Student: The target is an RNA polymerase sigma-70 region 2 domain-containing protein, with this sequence: MPDPALTQRFETLWRMESPVLIARLARLLGGDVGRAEELAQDTWLAALERWPEQGIPDNPGAWLMTTARNRAIDVLRQHQRVAQQHAQRWKMTWVTICCG

The starting nanobody, numbered sequentially along its chain, is: QVQLVESGGGLVQAGGSLRLSCAASGSTSSIYITGWYRQAPGKQRDFLAVIIKGGLTVYADSVKGRFTISRDNAKNTAYLQMNSLKVEDTAVYYCAASDRGQGRFAYWGQGTQVTVSS

Predicted complex (target, then binder):
């Protein structure tokens, strides 16, 4: 059985950290609260995976923010690449829809 | 590739209980984290519970003490036991899973409707 103290600590940390994390991510993402909540969830999963094996960091809030920020930057870069690909597909799709 | 299929949803009176199942198929040996979420119409998806390979569980405050997540590794199935159900628990319930090292839920079920009547 896992250590009940570890379970409680995870729950406490998430309760305390998630509102600030989500708010900061939403600002970074131009007000997209839904995406911010999704990224915060992803960051939480990373902690749940790594911390039981590697130990909880000395500053869990800082670890969460750094991890989430790096993921947010990757999301913004992926949006740029996807938008460029979608713009090419949109041009082809627009011709079909408008002329079809 | 991992496919998840939820079952066990339905109509139940307030105060009642339901057990949801999340059966995983495909390349399931790499699954490390399984979780349950719910979404009511027009609302954001809410986290409910997760279970990690090795047995660590974490619950949202809104369901702690009422809901229990568990896993049967032999059946590749996760469960959500829901007791003391309230009308506000009405939602579509989703299971989700992540492989070790993925850092996000890559696999989602189709959802199962739970309706709690007063």
């Amino acid at each position: 059985m896992p250590d009940p103290a570890l379970t409680q600590r995870f729950e406490t940390l998430w309760r305390m950290e998630s509102p600030v994390l989500i708010a900061r991510l939403a600002r970074l993402l131009g007000g997209d609260v839904g995406r911010a909540e999704e990224l915060a969830q992803d960051t939480w999963l990373a902690a749940l995976e790594r911390w039981p094996e590697q130990g909880i960091p000395d500053n869990p809030g800082a670890w969460l923010m750094t991890t989430a920020r790096n993921r947010a930057i990757d999301v913004l870069r992926q949006h740029q690449r996807v938008a460029q690909q979608h713009a090419q597909r949109w041009k082809m799709t627009w011709v079909t829809i408008c002329c079809g | 590739q991992v496919q998840l299929v939820e079952s066990g949803g339905g109509l139940v009176q307030a105060g009642g209980s339901l057990r949801l199942s999340c059966a995983a198929s495909g390349s399931t040996s790499s699954i490390y984290i399984t979780g349950w979420y719910r979404q009511a119409p027009g609302k954001q998806r809410d986290f409910l519970a997760v279970i990690i390979k090795g047995g660590l569980t974490v619950y949202a405050d809104s369901v702690k003490g009422r809901f229990t997540i568990s896993r049967d590794n032999a059946k590749n199935t996760a469960y959500l036991q829901m007791n003391s159900l309230k009308v506000e628990d009405t939602a579509v319930y989703y299971c989700a899973a992540s492989d070790r090292g993925q850092g996000r839920f890559a696999y989602w079920g189709q959802g199962t409707q739970v309706t709690v009547s007063s």

Tutor: All the structures and binding outcomes here are predictions from a model, and none is an experimental measurement.

Student: The first candidate puts lysine in place of Arg100 and tryptophan in place of Phe105, both in the binder's CDR3. Arg100 forms a salt bridge with target Glu53, and Phe105 rests against target Leu45. What happens?

Tutor: Computed binding is about level, so the starting design remains the incumbent. Both contacts survive, probably because charge and aromatic character are conserved, and binder Val50 now meets target Leu48.

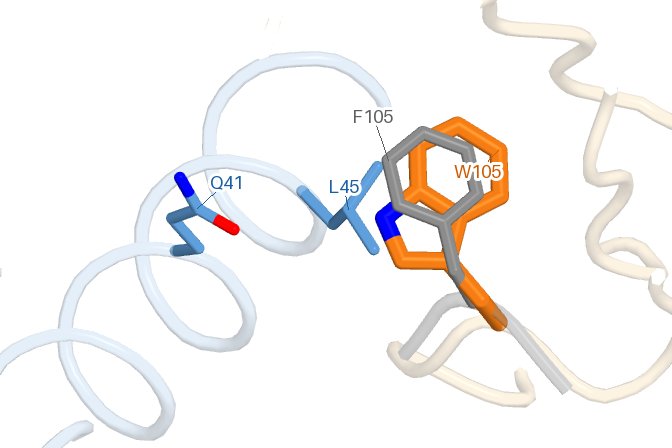
Tryptophan in place of Phe105 near target Gln41 and Leu45, with the old side chain gray, the new one orange and target residues blue. The close-ups each come from a single predicted structure, whose polar contacts are dashed; the text counts only contacts that most of the models share.

Student: What about that same tryptophan with histidine in place of Val58, a CDR2 residue lying against target Glu11?

Tutor: It underperforms in silico, and the model cannot place it reliably. Since Trp105 is tolerated alongside Lys100, suspicion falls on the bulkier, more polar histidine.

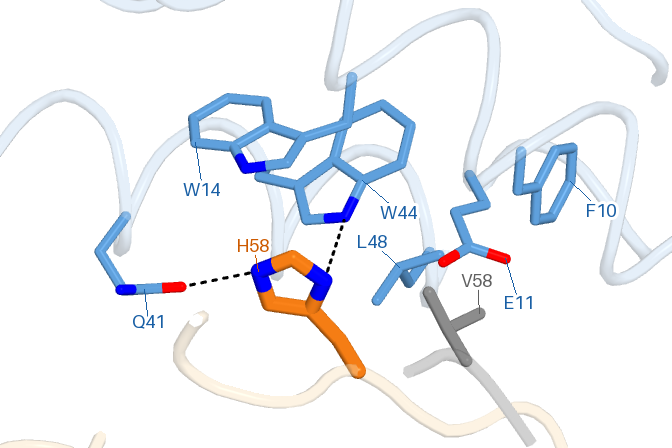
Histidine in place of Val58, with target Phe10, Glu11 and Trp14.

Student: Take tryptophan in place of Leu56 and histidine in place of Arg104. The CDR2 leucine touches target Pro2, Thr7 and Phe10, and the CDR3 arginine touches target Asp42.

Tutor: The pair is predicted to impair binding, and the pose is uncertain. Tryptophan may be too large, or losing a positive charge beside Asp42 may matter.

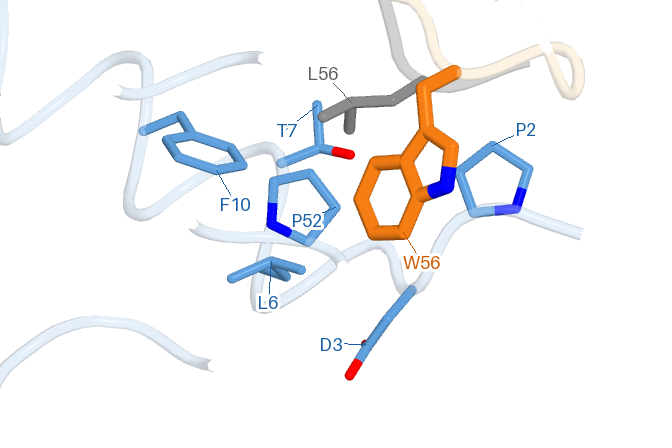
Tryptophan in place of Leu56, with target Pro2, Thr7 and Phe10.

Student: And valine in place of both Leu56 and Ile33, the CDR1 residue that contacts target Leu45?

Tutor: Computed binding goes down sharply, with no dependable pose. Shortening both side chains may loosen the packing, but their effects cannot be separated.

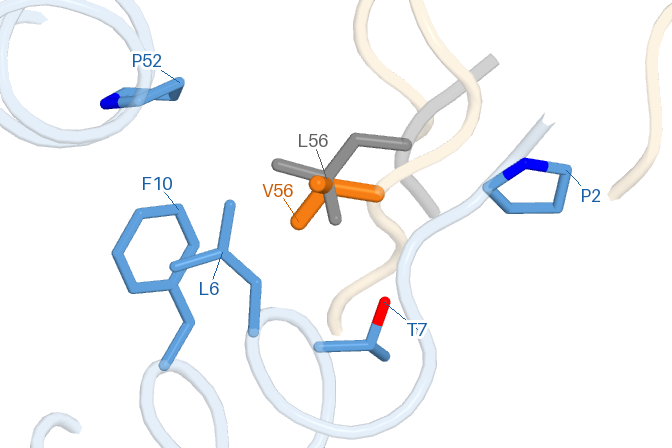
Valine in place of Leu56, with target Pro2, Leu6 and Phe10.

Student: How about phenylalanine in place of Leu56, beside target Phe10, and lysine in place of Val58, beside target Glu11?

Tutor: That is far inferior by the score, and no trustworthy complex emerges. Lysine could in principle pair with Glu11, but its charge, or the rigid ring at 56, may fit this surface poorly.

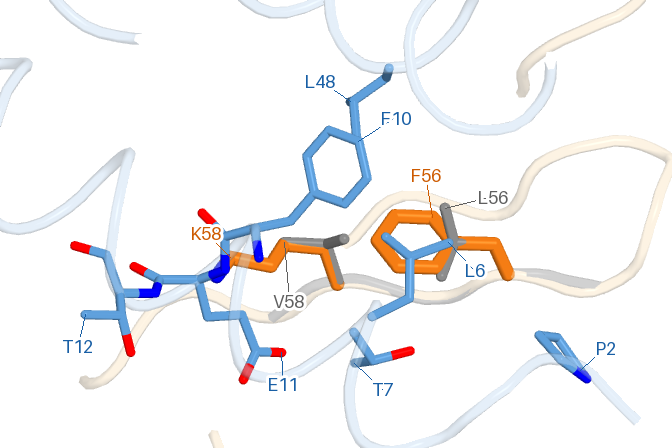
Phenylalanine in place of Leu56 and lysine in place of Val58, overlaid on the incumbent's pose near target Phe10 and Glu11.

Student: Suppose lysine in place of Arg100 comes with aspartate in place of Gly101, whose backbone hydrogen-bonds to target Glu49.

Tutor: Computed binding goes down. The salt bridge and backbone bond persist, and binder Ile33 reaches Glu49, but binder Tyr37 loses its hydrogen bond to target Gln41. Asp101 sits near the equally negative Glu49, so repulsion is a plausible cause.

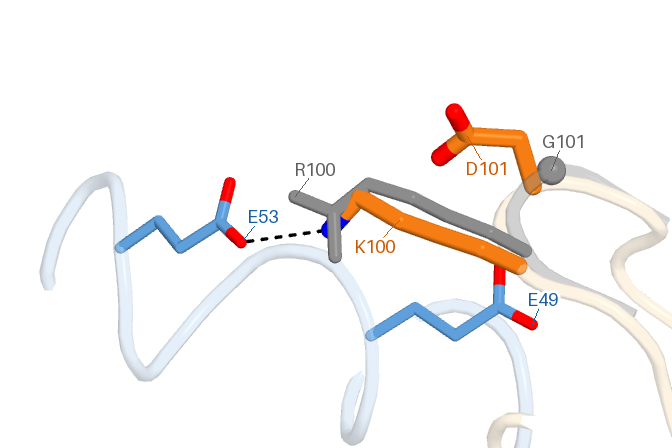
Lysine in place of Arg100 and aspartate in place of Gly101, with target Glu49 and Glu53.

Student: What if that lysine accompanies threonine in place of Ile52, which leans on target Leu48 from CDR2?

Tutor: This candidate outperforms in silico and becomes the incumbent, carrying both changes forward. Lys100 keeps the bridge to target Glu53, but Thr52 only grazes Leu48, and binder Tyr32 loses its hydrogen bond to Glu53. The contacts do not explain the gain.

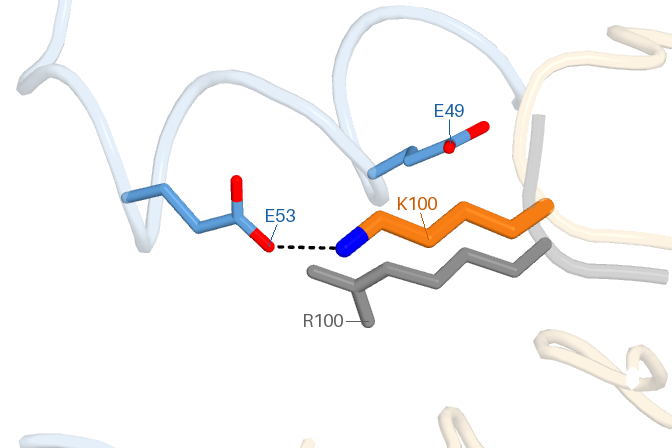
Lysine in place of Arg100, with target Glu49 and Glu53.

Student: Next comes isoleucine in place of Val58, by target Glu11, and glutamate in place of Asp99, a CDR3 residue with no lasting target contact.

Tutor: Computed binding goes up, and both join the incumbent. Ile58 reaches target Phe10 and Trp14 as well as Glu11. Binder Phe47 also meets Trp14, though Tyr37 stops packing against target Gln41. Glu99 makes no steady contact, so fuller coverage of the aromatic patch is the likelier explanation.

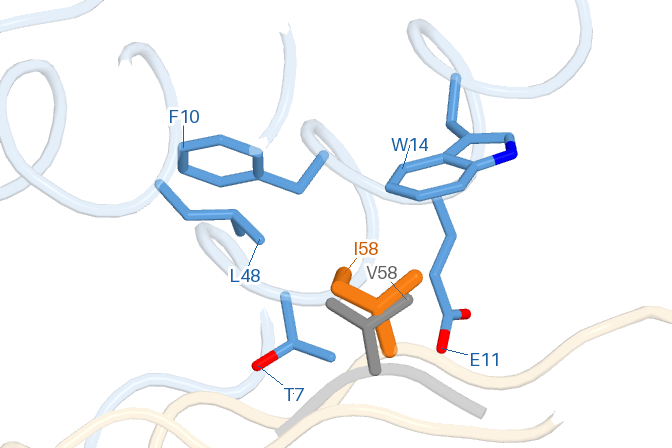
Isoleucine in place of Val58, with target Phe10, Glu11 and Trp14.

Student: How does asparagine in place of Tyr59 fare with histidine in place of Phe105? The CDR2 tyrosine just brushes target Glu11, while the phenylalanine sits on target Leu45.

Tutor: It is inferior by the score, although Asn59 makes a backbone hydrogen bond to Glu11 and His105 still meets Leu45. A smaller, more polar ring may be a poorer partner for leucine.

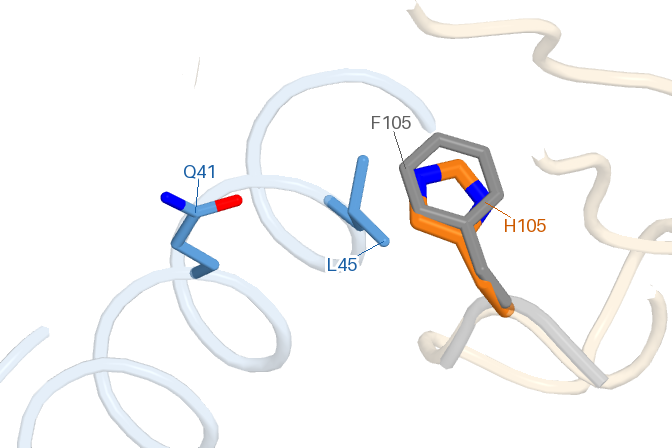
Histidine in place of Phe105, with target Gln41 and Leu45.

Student: Consider lysine in place of Tyr32 and arginine in place of Gly103. The CDR1 tyrosine lies against target Glu49, and the CDR3 glycine's backbone bonds to target Arg71.

Tutor: The score is essentially unchanged, and the incumbent stays. Lys32 hardly reaches Glu49, while Arg103 contacts target Ala46 but approaches the positive target Arg50. Binder Tyr37 and Thr52 regain packing on target Gln41 and Leu48, so gains and losses may cancel.

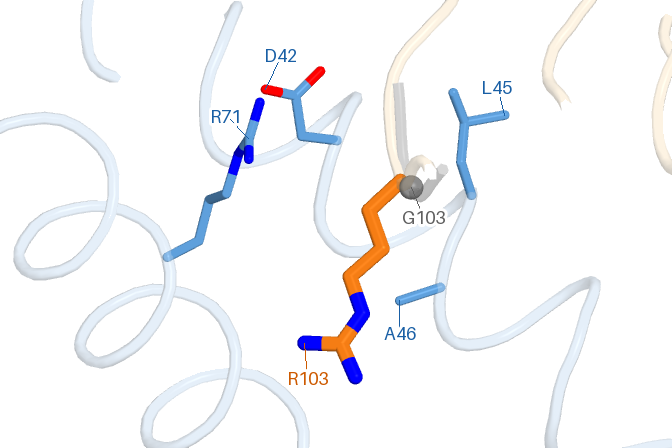
Arginine in place of Gly103, with target Ala46 and Arg71.

Student: What about tyrosine in place of Gly101, the backbone partner of target Glu49, and isoleucine in place of Phe105, on target Leu45?

Tutor: They are predicted to impair binding severely, leaving the pose unresolved. The loop may need glycine's flexibility, an aromatic ring at 105, or both.

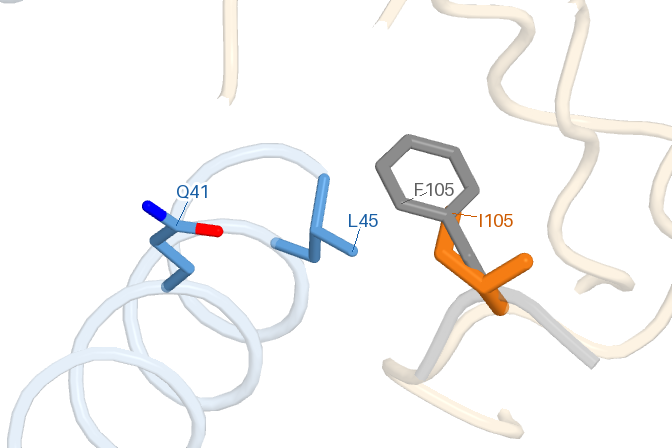
Isoleucine in place of Phe105, with target Gln41 and Leu45.

Student: And aspartate in place of Leu56, now touching target Thr7, Phe10 and Leu48, with lysine in place of Phe105, over target Leu45?

Tutor: That underperforms badly in silico, without a credible pose. Both changes put charges against largely nonpolar surfaces, where shedding water is probably costly.

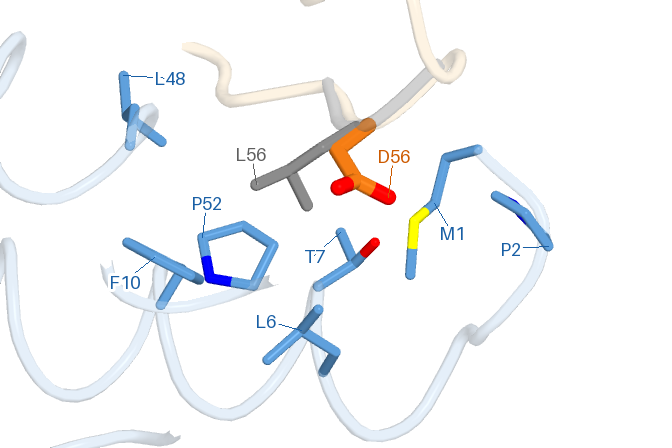
Aspartate in place of Leu56, overlaid on the incumbent's pose near target Thr7, Phe10 and Leu48.

Student: Now take threonine in place of Ile33, on target Leu45, and aspartate in place of Gly103, the backbone partner of target Arg71.

Tutor: This is superior by the score, and the incumbent takes both. Thr33 keeps the Leu45 contact, and binder Val50 meets target Leu48. Asp103 touches target Ala46 and forms a salt bridge with target Arg50, which plausibly outweighs its closeness to target Glu49. Threonine may contribute too.

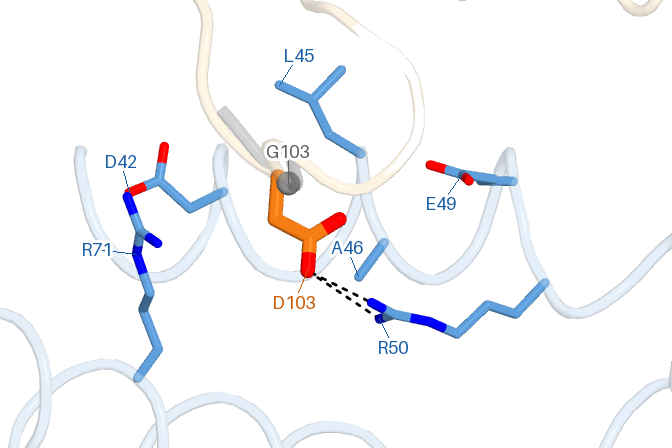
Aspartate in place of Gly103, with target Ala46, Glu49 and Arg50.

Student: What follows from lysine in place of both Tyr32, against target Glu49, and Ser98, a CDR3 residue that skims target Leu45?

Tutor: Computed binding goes down steeply, and the placement is unreliable. Lys32 is tolerated in an earlier pairing, which suggests that a long, charged side chain at 98 is the trouble.

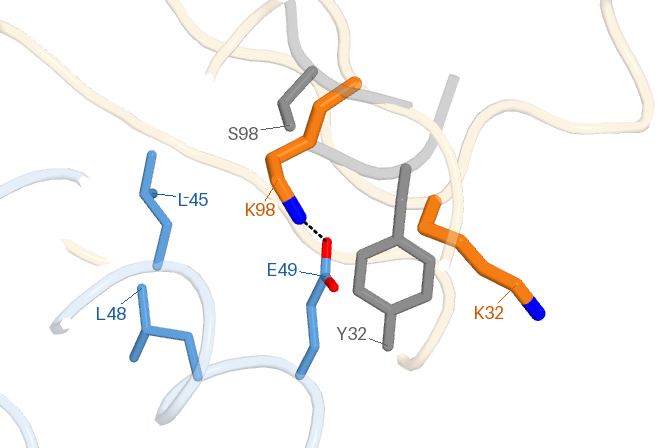
Lysine in place of both Tyr32 and Ser98, with target Leu45 and Glu49.

Student: Then isoleucine in place of Gly55, which grazes target Pro2 from CDR2, and alanine in place of Ser98, at the edge of target Leu45?

Tutor: The candidate is much inferior by the score and has no convincing pose. Such faint contacts explain little; perhaps these residues maintain the loops' shapes.

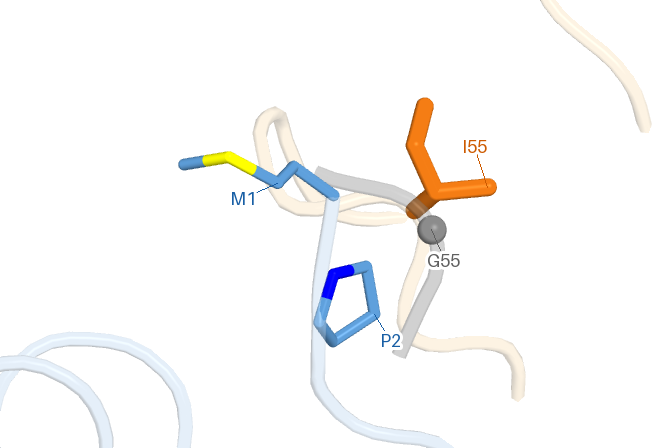
Isoleucine in place of Gly55, with target Met1 and Pro2.

Student: How about isoleucine in place of Leu56 and alanine in place of Thr57? The leucine contacts target Thr7, Phe10 and Leu48, and its neighbor lightly touches target Thr7 and Glu11.

Tutor: These are predicted to improve binding, and both enter the incumbent. Ile56 nestles against target Pro2, Leu6, Phe10 and Pro52, Ala57 stays peripheral, and binder Val50 gains target Trp14. Isoleucine's different branching may suit this nonpolar patch, though the change is not isolated.

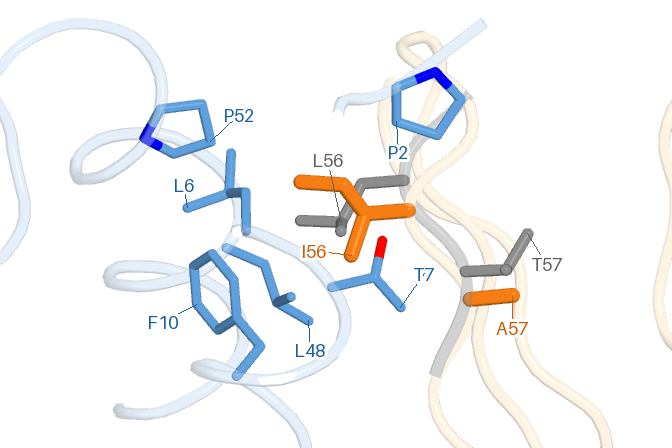
Isoleucine in place of Leu56 and alanine in place of Thr57, with target Pro2, Leu6, Phe10 and Pro52.

Student: Suppose we have tryptophan in place of Thr33, on target Leu45, and aspartate in place of Glu99, which only brushes target Glu49.

Tutor: Computed binding goes down a long way, and the pose is doubtful. Earlier incumbents accommodate Asp99, so crowding by tryptophan seems more likely.

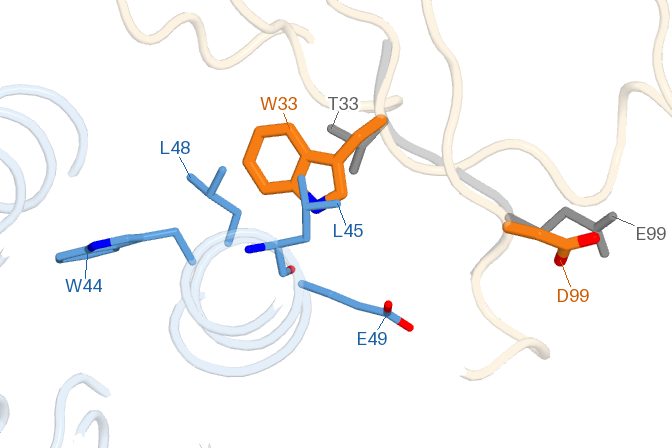
Tryptophan in place of Thr33 and aspartate in place of Glu99, overlaid on the incumbent's pose near target Leu45 and Glu49.

Student: What of serine in place of Ile56, in the patch around target Phe10, and asparagine in place of Lys100, which touches target Glu49 and pairs with Glu53?

Tutor: It underperforms heavily in silico, with no settled pose. Giving up both nonpolar bulk and a complementary charge probably accounts for that.

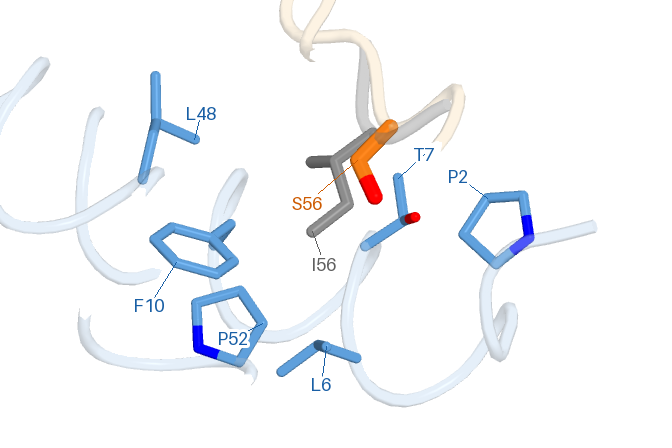
Serine in place of Ile56, overlaid on the incumbent's pose near target Pro2, Leu6, Phe10 and Pro52.

Student: And leucine in place of Val50 with aspartate in place of Arg104? The CDR2 valine contacts target Trp14 and Leu48; the arginine lies against target Asp42 and the like-charged Arg71.

Tutor: The pair is predicted to impair binding greatly, and the model finds no reliable arrangement. Aspartate might suit Arg71 yet repel Asp42, and leucine might overfill its space.

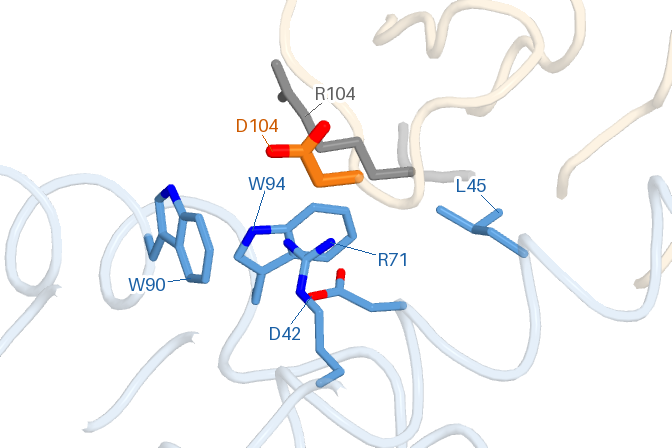
Aspartate in place of Arg104, with target Asp42 and Arg71.

Student: Which design comes out best overall?

Tutor: The incumbent carrying Thr33, Thr52, Ile56, Ala57, Ile58, Glu99, Lys100 and Asp103. It is far superior to the start by the score, with a confidently predicted interface. Its sequence is: QVQLVESGGGLVQAGGSLRLSCAASGSTSSIYTTGWYRQAPGKQRDFLAVITKGGIAIYADSVKGRFTISRDNAKNTAYLQMNSLKVEDTAVYYCAASEKGQDRFAYWGQGTQVTVSS

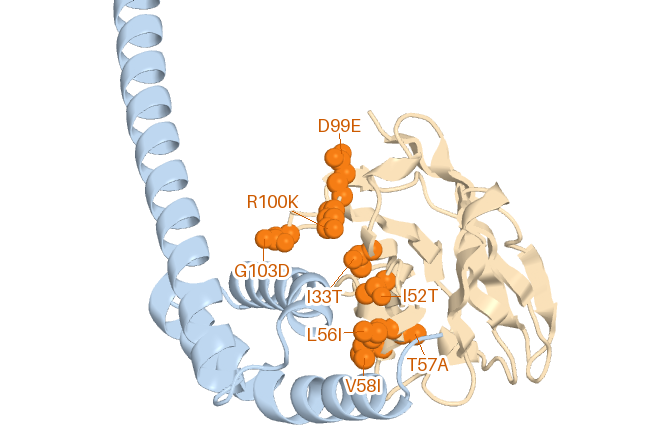
The final complex, with the target pale blue, the binder pale orange and side chains that differ from the start as orange spheres.

Student: So what does this target want from a binder?

Tutor: The predictions favor medium-sized nonpolar side chains in CDR2: Ile56 against target Pro2, Leu6, Phe10 and Pro52, with Ile58 and Val50 joining framework Phe47 around target Trp14. Over target Leu45, they favor a compact residue at binder position 33 and phenylalanine or tryptophan at 105.

They also favor matched charges: binder Lys100 with target Glu53, and Asp103 with target Arg50. The framework keeps Asp61 paired with target Arg15, Lys64 with target Glu11, and Tyr37 hydrogen-bonded to target Gln41.

Candidates score worse with polar, aromatic or smaller residues at binder position 56, histidine or lysine at 58, or tryptophan at 33, and when Gly55, Ser98, Gly101 or Arg104 is replaced. Because every change comes paired with another, these preferences remain inferences.